# Side-chain substitutions in a minibinder against Gp37

The target was the Gp37 protein from Enterobacterales.

Target sequence: MNTLNILNDTVNRLQRALPRLACELFPDDPDSYRLNHDIGALLVSYSNTDFGVSQAVDYVMQEQPVRVVVTLVFRSLNSSRGAISALDEVRRVLAGFRPRGCHAPYVLVSEKCLGFASGVWQFALVVQARSMFVQDEPEAPAGIPASLYQEEVS

Starting binder sequence: SAEDELFSDLISIGLPGWKQAIDLLVQALDAGGDEAERMEKEANEILAKIFKDMDEHAEEQRN

Every structure and outcome described here was predicted by computation, and none was measured in a laboratory.

## Helix 1 and the flanking contacts

The predicted verdict on D9->Y + M54->W was greatly reduced binding relative to the starting design. In binder helix 1, Y9 gave up a salt bridge to target R34. In helix 3, W54 kept the methionine's packing against target A117 and V120 and also reached Q122 and S118, while binder L10 lost its contacts with S118 and V120. The bulky indole may have crowded L10, but the two substitutions were not tested separately.

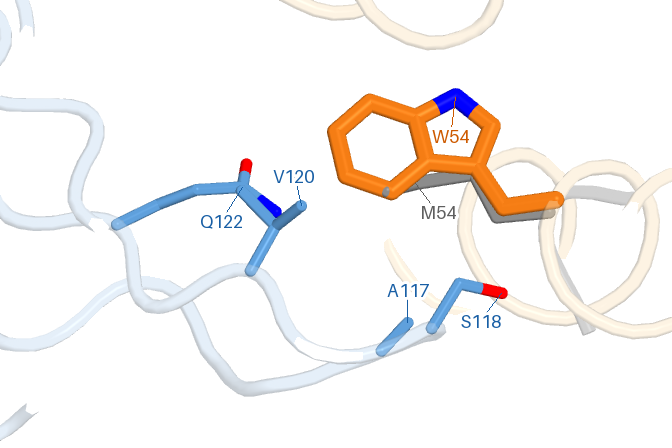
M54->W beside target A117, S118, V120 and Q122, with the old side chain in gray, the new one in orange and target residues in blue. Only one of the repeated predictions is pictured each time, with dashes for its possible hydrogen bonds; the text counts only contacts that most of the models share.

Modelled binding to the target under D9->E was preserved. The glutamate kept the negative charge but not the salt bridge to target R34, which suggested that this bridge contributed little. The starting design remained the best design so far.

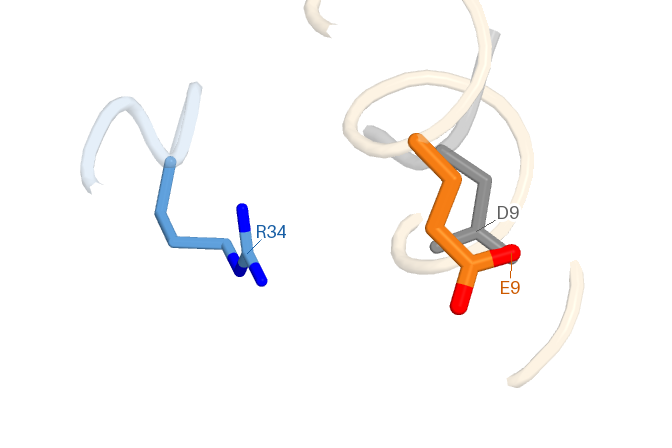
D9->E with target R34.

For F7->R, the computed call was far worse. F7, in helix 1, had lain against target L35, R75 and V120, and with arginine there the binder could not be placed reliably. Exchanging an aromatic ring for a positive charge near R75 plausibly removed packing and added repulsion.

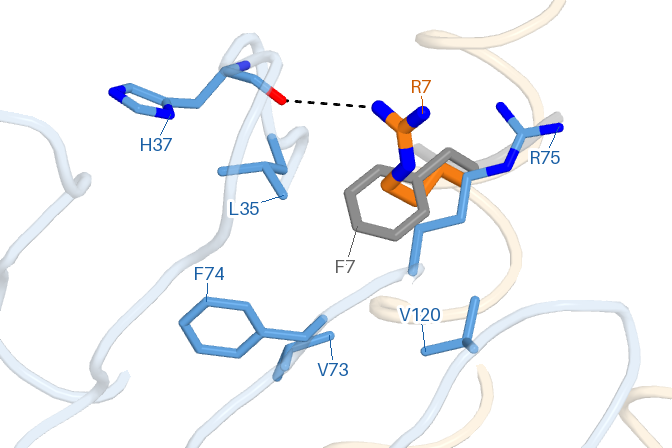
F7->R with target L35, V73, F74, R75 and V120.

The verdict on D4->T + L29->W was essentially unchanged predicted binding, and neither substitution was kept. T4, in helix 1, lost the aspartate's salt bridge to target R75 and its contact with N36, and only grazed that loop. W29, in helix 2, retained target S110 and added V126. Either both changes were mild or their effects cancelled.

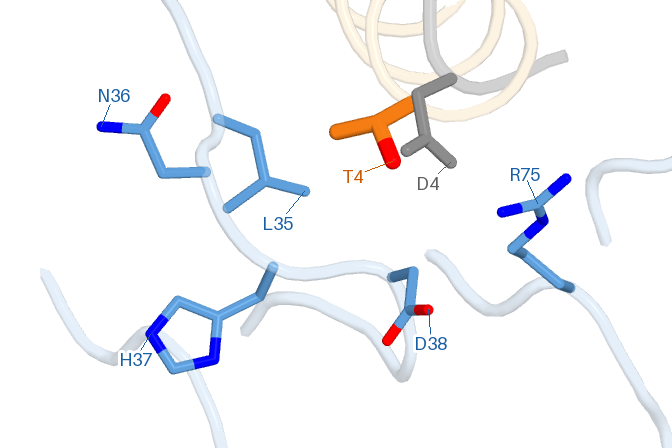
D4->T with target L35, N36, H37, D38 and R75.

Binding under V26->S + M54->T was predicted to be severely impaired. V26 in helix 2 had rested on target S47 and V126, and M54 on target A117 and V120. With smaller, more polar residues at both sites, no dependable arrangement of the complex emerged, perhaps because two nonpolar contacts were weakened at once.

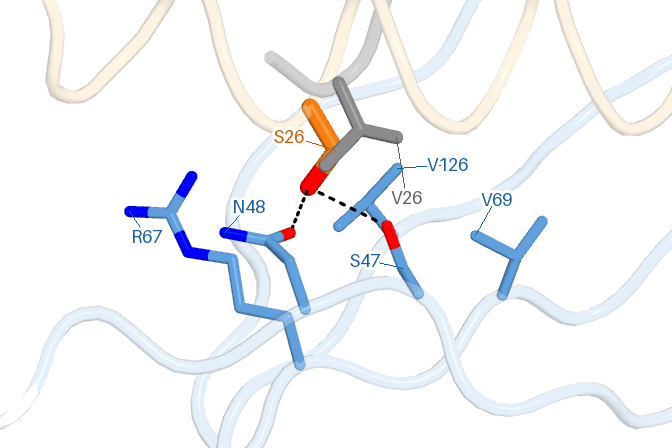
V26->S with target S47, N48, R67, V69 and V126.

For I11->V, the computed call was better. The shorter side chain in helix 1 kept target Y33 and V73 and added L35, while binder W18 gained contact with target V120. Removing one carbon may have let the helix settle more comfortably. This became the best design so far.

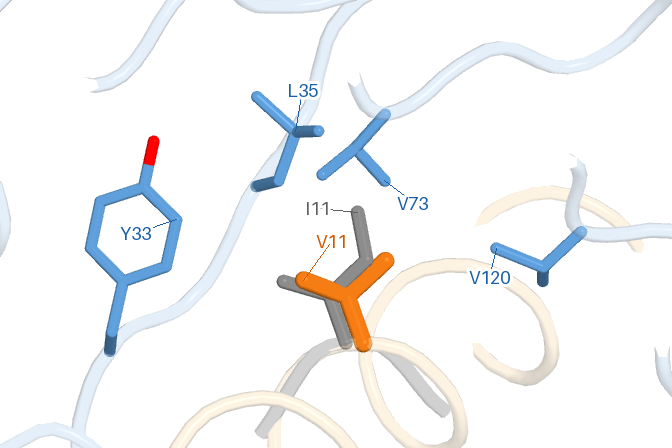
I11->V with target Y33, L35, V73 and V120.

## The binder's loop and its adjoining helices

The predicted verdict on E5->Q + P16->R was improved binding. Q5, in helix 1, lost a salt bridge to target R34, whereas R16, in the following loop, replaced the proline's packing on target P30 and D31 with a salt bridge to D31. Other contacts shifted too: binder W18 reached target F26, and binder V11 left target Y33 and V73. The new charge pair was a plausible contributor, although its effect was not isolated. Both substitutions were carried forward with V11.

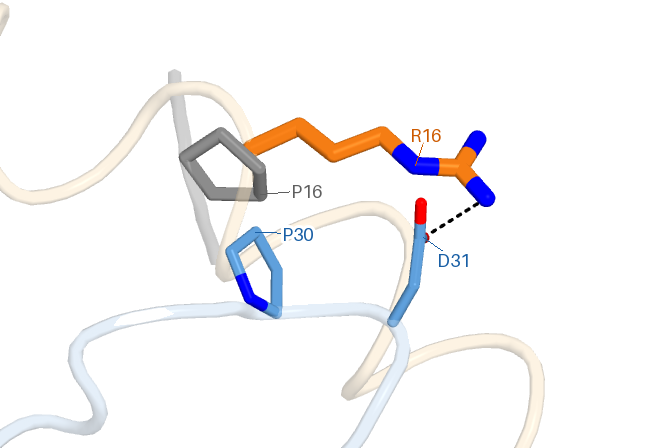
P16->R with target P30 and D31.

Modelled binding under L25->D was impaired relative to this new best design. L25, in helix 2, had packed against target K112. The aspartate formed a salt bridge with that lysine instead, and binder L29 lost target S110. Lysine has a long nonpolar stem, and covering it may have been worth more than pairing with its charge.

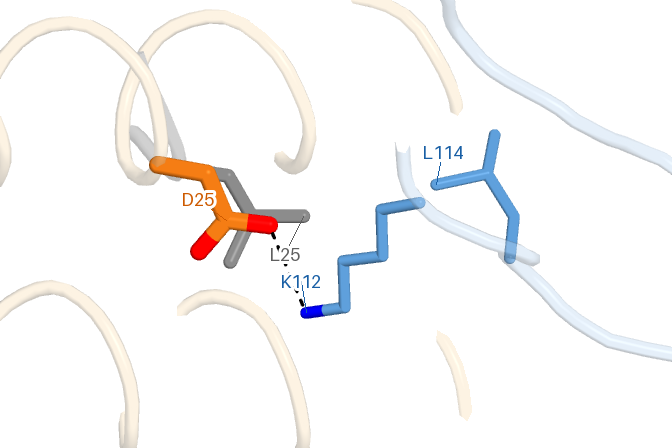
L25->D with target K112 and L114.

For R16->K, the prediction was no real difference. Lysine kept the salt bridge to target D31 and also touched P30, so either positive side chain appeared to suit this loop position. R16 stayed in the best design so far.

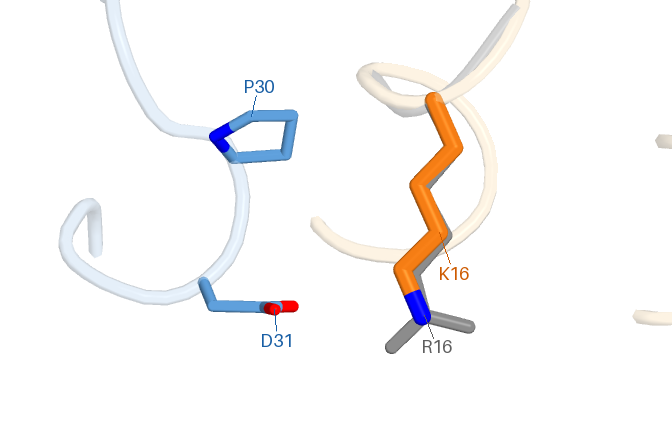
R16->K with target P30 and D31.

The verdict on S8->W + D23->S was a large reduction in predicted binding. W8, in helix 1, kept the hydrogen bond to the backbone of target L35 and added packing on L35, N36, H37 and A41. In helix 2, however, S23 lost the hydrogen bond to target S47, and binder K19 lost target S45 and Y46. The added packing apparently could not offset these losses, though either substitution might have been responsible.

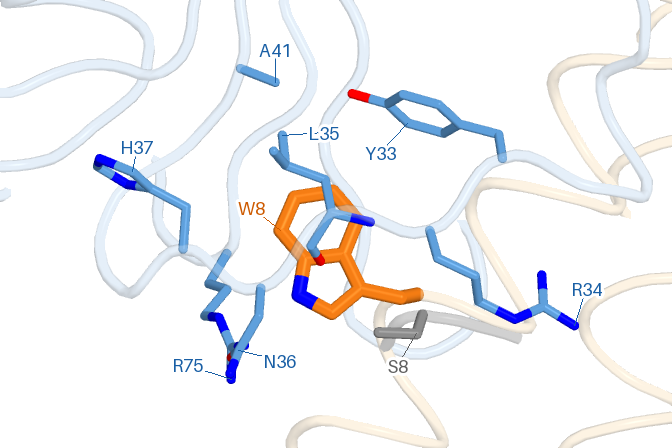
S8->W with target L35, N36, H37 and A41.

Binding under W18->Q was expected to be impaired. W18, in helix 2, had packed on target F26, V73 and Q122 and formed a hydrogen bond to Q122. Glutamine kept that bond but packed only on target L114. The hydrogen bond therefore seemed insufficient without a nonpolar side chain at this position.

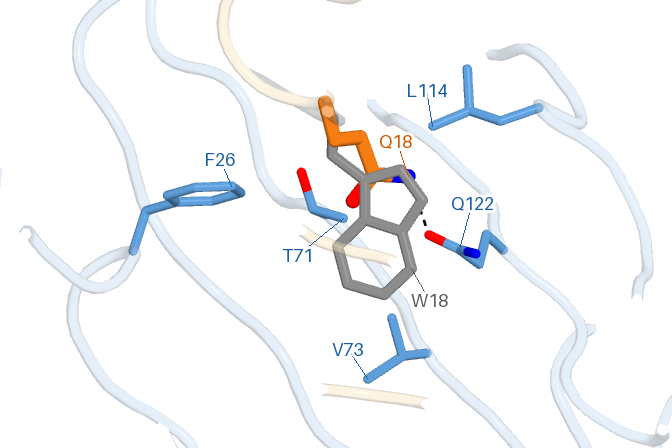
W18->Q with target F26, T71, V73, L114 and Q122.

For R16->I + K19->Q, the computed call was far worse. I16 touched target P30 and D31 but could form no salt bridge. Q19 made a hydrogen bond to target S45 in place of the lysine's packing on F26 and S45 and its bond to the Y46 backbone. Binder I22 and D23 also lost target T71 and S47, respectively, suggesting that the pair of substitutions loosened helix 2.

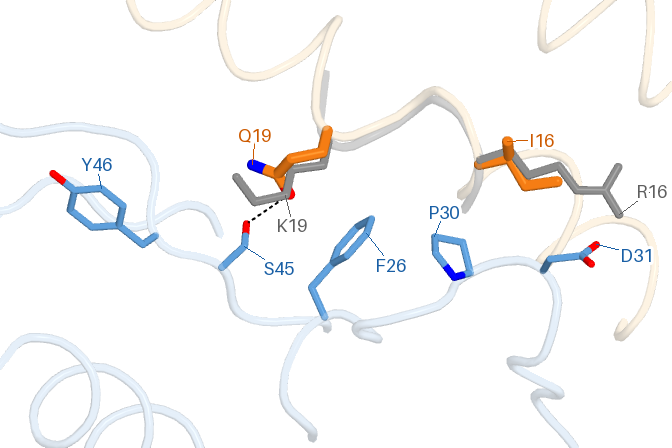
R16->I and K19->Q with target F26, P30, D31, S45 and Y46.

## The target loop around L35

The predicted verdict on S8->Y was unchanged binding. Tyrosine spread across target R34 to H37 and bonded to the backbone of H37 rather than L35. This broader contact brought no evident advantage, so S8 was retained. It did suggest that an aromatic ring at position 8 was not harmful in itself.

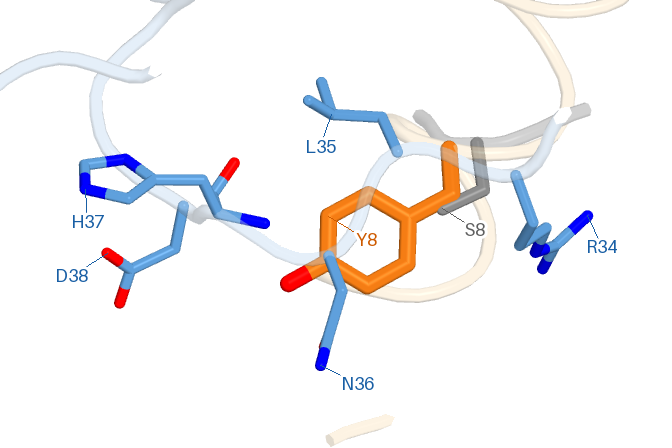
S8->Y with target R34, L35, N36, H37 and D38.

Predicted binding under F7->W + L15->K was severely impaired. F7 had fitted among target L35, V73, F74, R75 and V120, while L15, at the end of helix 1, had covered target F26, P27, P30 and Y33. The variant had no trustworthy placement on the target. An oversized ring, a charge on a nonpolar patch, or both could have been the cause.

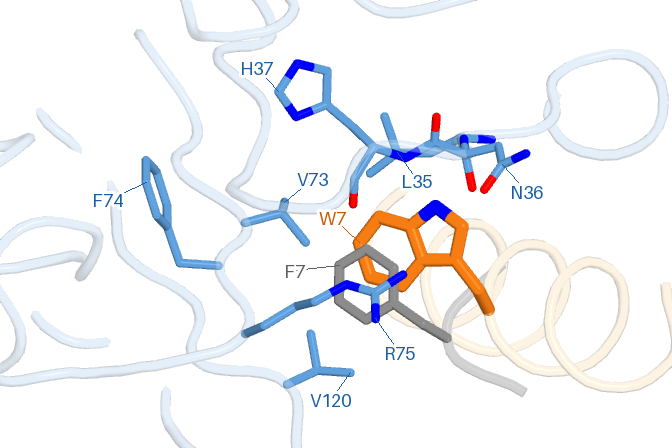
F7->W, laid onto the earlier design's pose, with target L35, V73, F74, R75 and V120.

## The target's strands and neighbouring loops

For V26->N, the computed call was worse. Asparagine stayed against target V126 and exchanged packing on S47 for hydrogen bonds to S47, N48 and R67. An amide must shed water to enter an interface, and the new bonds may not have repaid that cost.

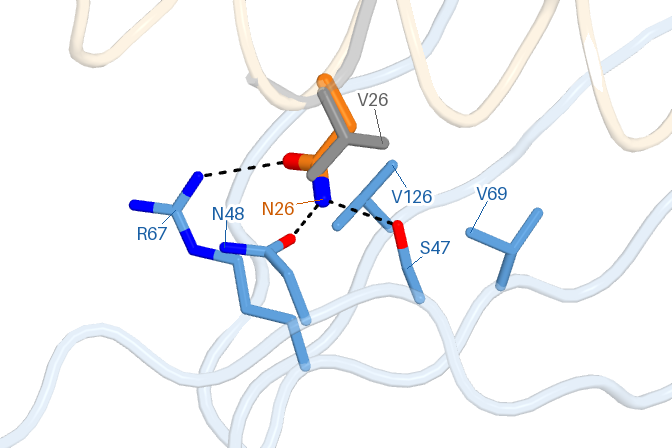
V26->N with target S47, N48, R67, V69 and V126.

The verdict on W18->L + F51->H was improved predicted binding. L18 packed on target L114 and Q122, giving up F26, V73 and the hydrogen bond to Q122. H51, in helix 3, kept the phenylalanine's contacts with target G115 and A117 and bonded to Q122, as did the backbone of binder G14. The substitutions may have cooperated, with leucine keeping position 18 nonpolar while leaving room for new partners of Q122. Both entered the best design so far.

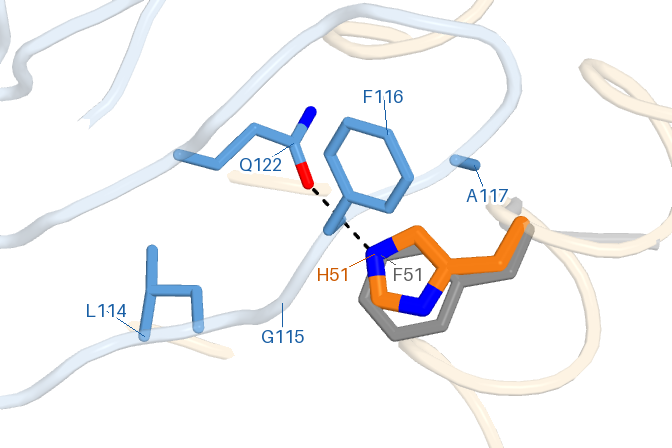
F51->H with target L114, G115, F116, A117 and Q122.

Modelled binding under V11->F + L29->Y was impaired. F11 kept target L35, left Y33 and reached V73, R75 and V120, while binder F7 lost target F74. Y29 lost the leucine's contact with target S110. The new ring at position 11 may have competed with F7 for space, but the loss at position 29 could also have mattered. Neither substitution was kept.

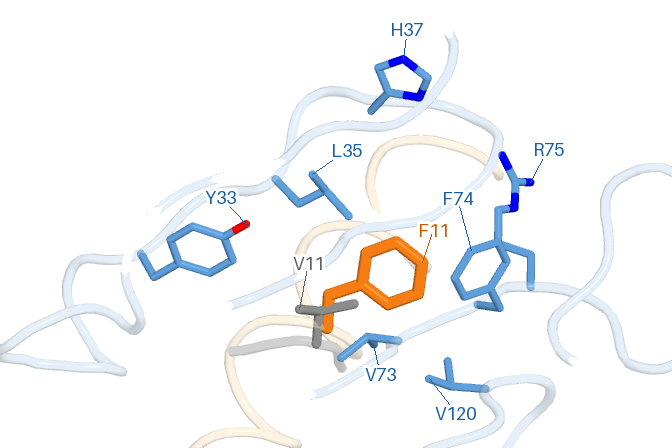
V11->F with target Y33, L35, V73, F74, R75 and V120.

## The whole interface

The best design overall carried E5->Q + I11->V + P16->R + W18->L + F51->H. Its interface was modelled with confidence, and it was predicted to bind far better than the starting design.

Final binder sequence: SAEDQLFSDLVSIGLRGLKQAIDLLVQALDAGGDEAERMEKEANEILAKIHKDMDEHAEEQRN

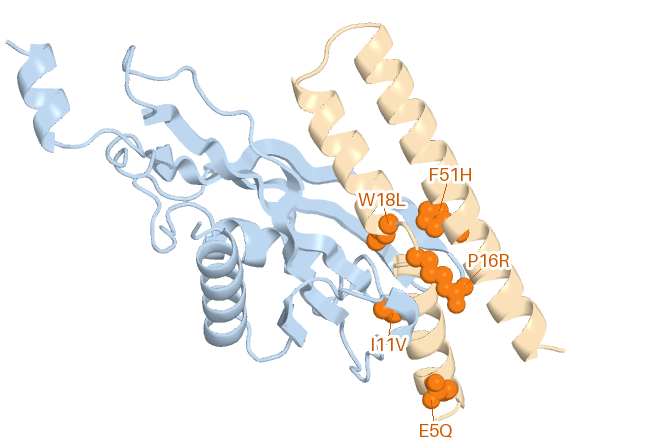
The final complex, with the target in pale blue, the binder in pale orange and side chains that differ from the start as orange spheres.

Against Gp37, the predictions favored a nonpolar face with side chains of well-matched size. On binder helix 1, this meant phenylalanine at position 7 against target L35, R75 and V120, a small valine at 11, and leucine at 15 on the patch around target F26 and Y33. On helix 2, it meant nonpolar residues at 18, 25 and 26 along the target's strands, with methionine at 54 contributing from helix 3. The evidence for positions 15 and 54 came only from paired substitutions, and binder I22, though well packed, was never varied.

The favored polar contacts were a positive residue at binder position 16 for target D31, binder K19 and D23 along target S45 to S47, and binder H51, accompanied by L18, for target Q122. Salt bridges to target R34 appeared dispensable. The predictions disfavored arginine at position 7 and the polar replacements tried at 18, 25 and 26, even when these made hydrogen bonds or a salt bridge. Designs with larger aromatic residues at 7, 11 or 54 also fared poorly, although each carried a second substitution.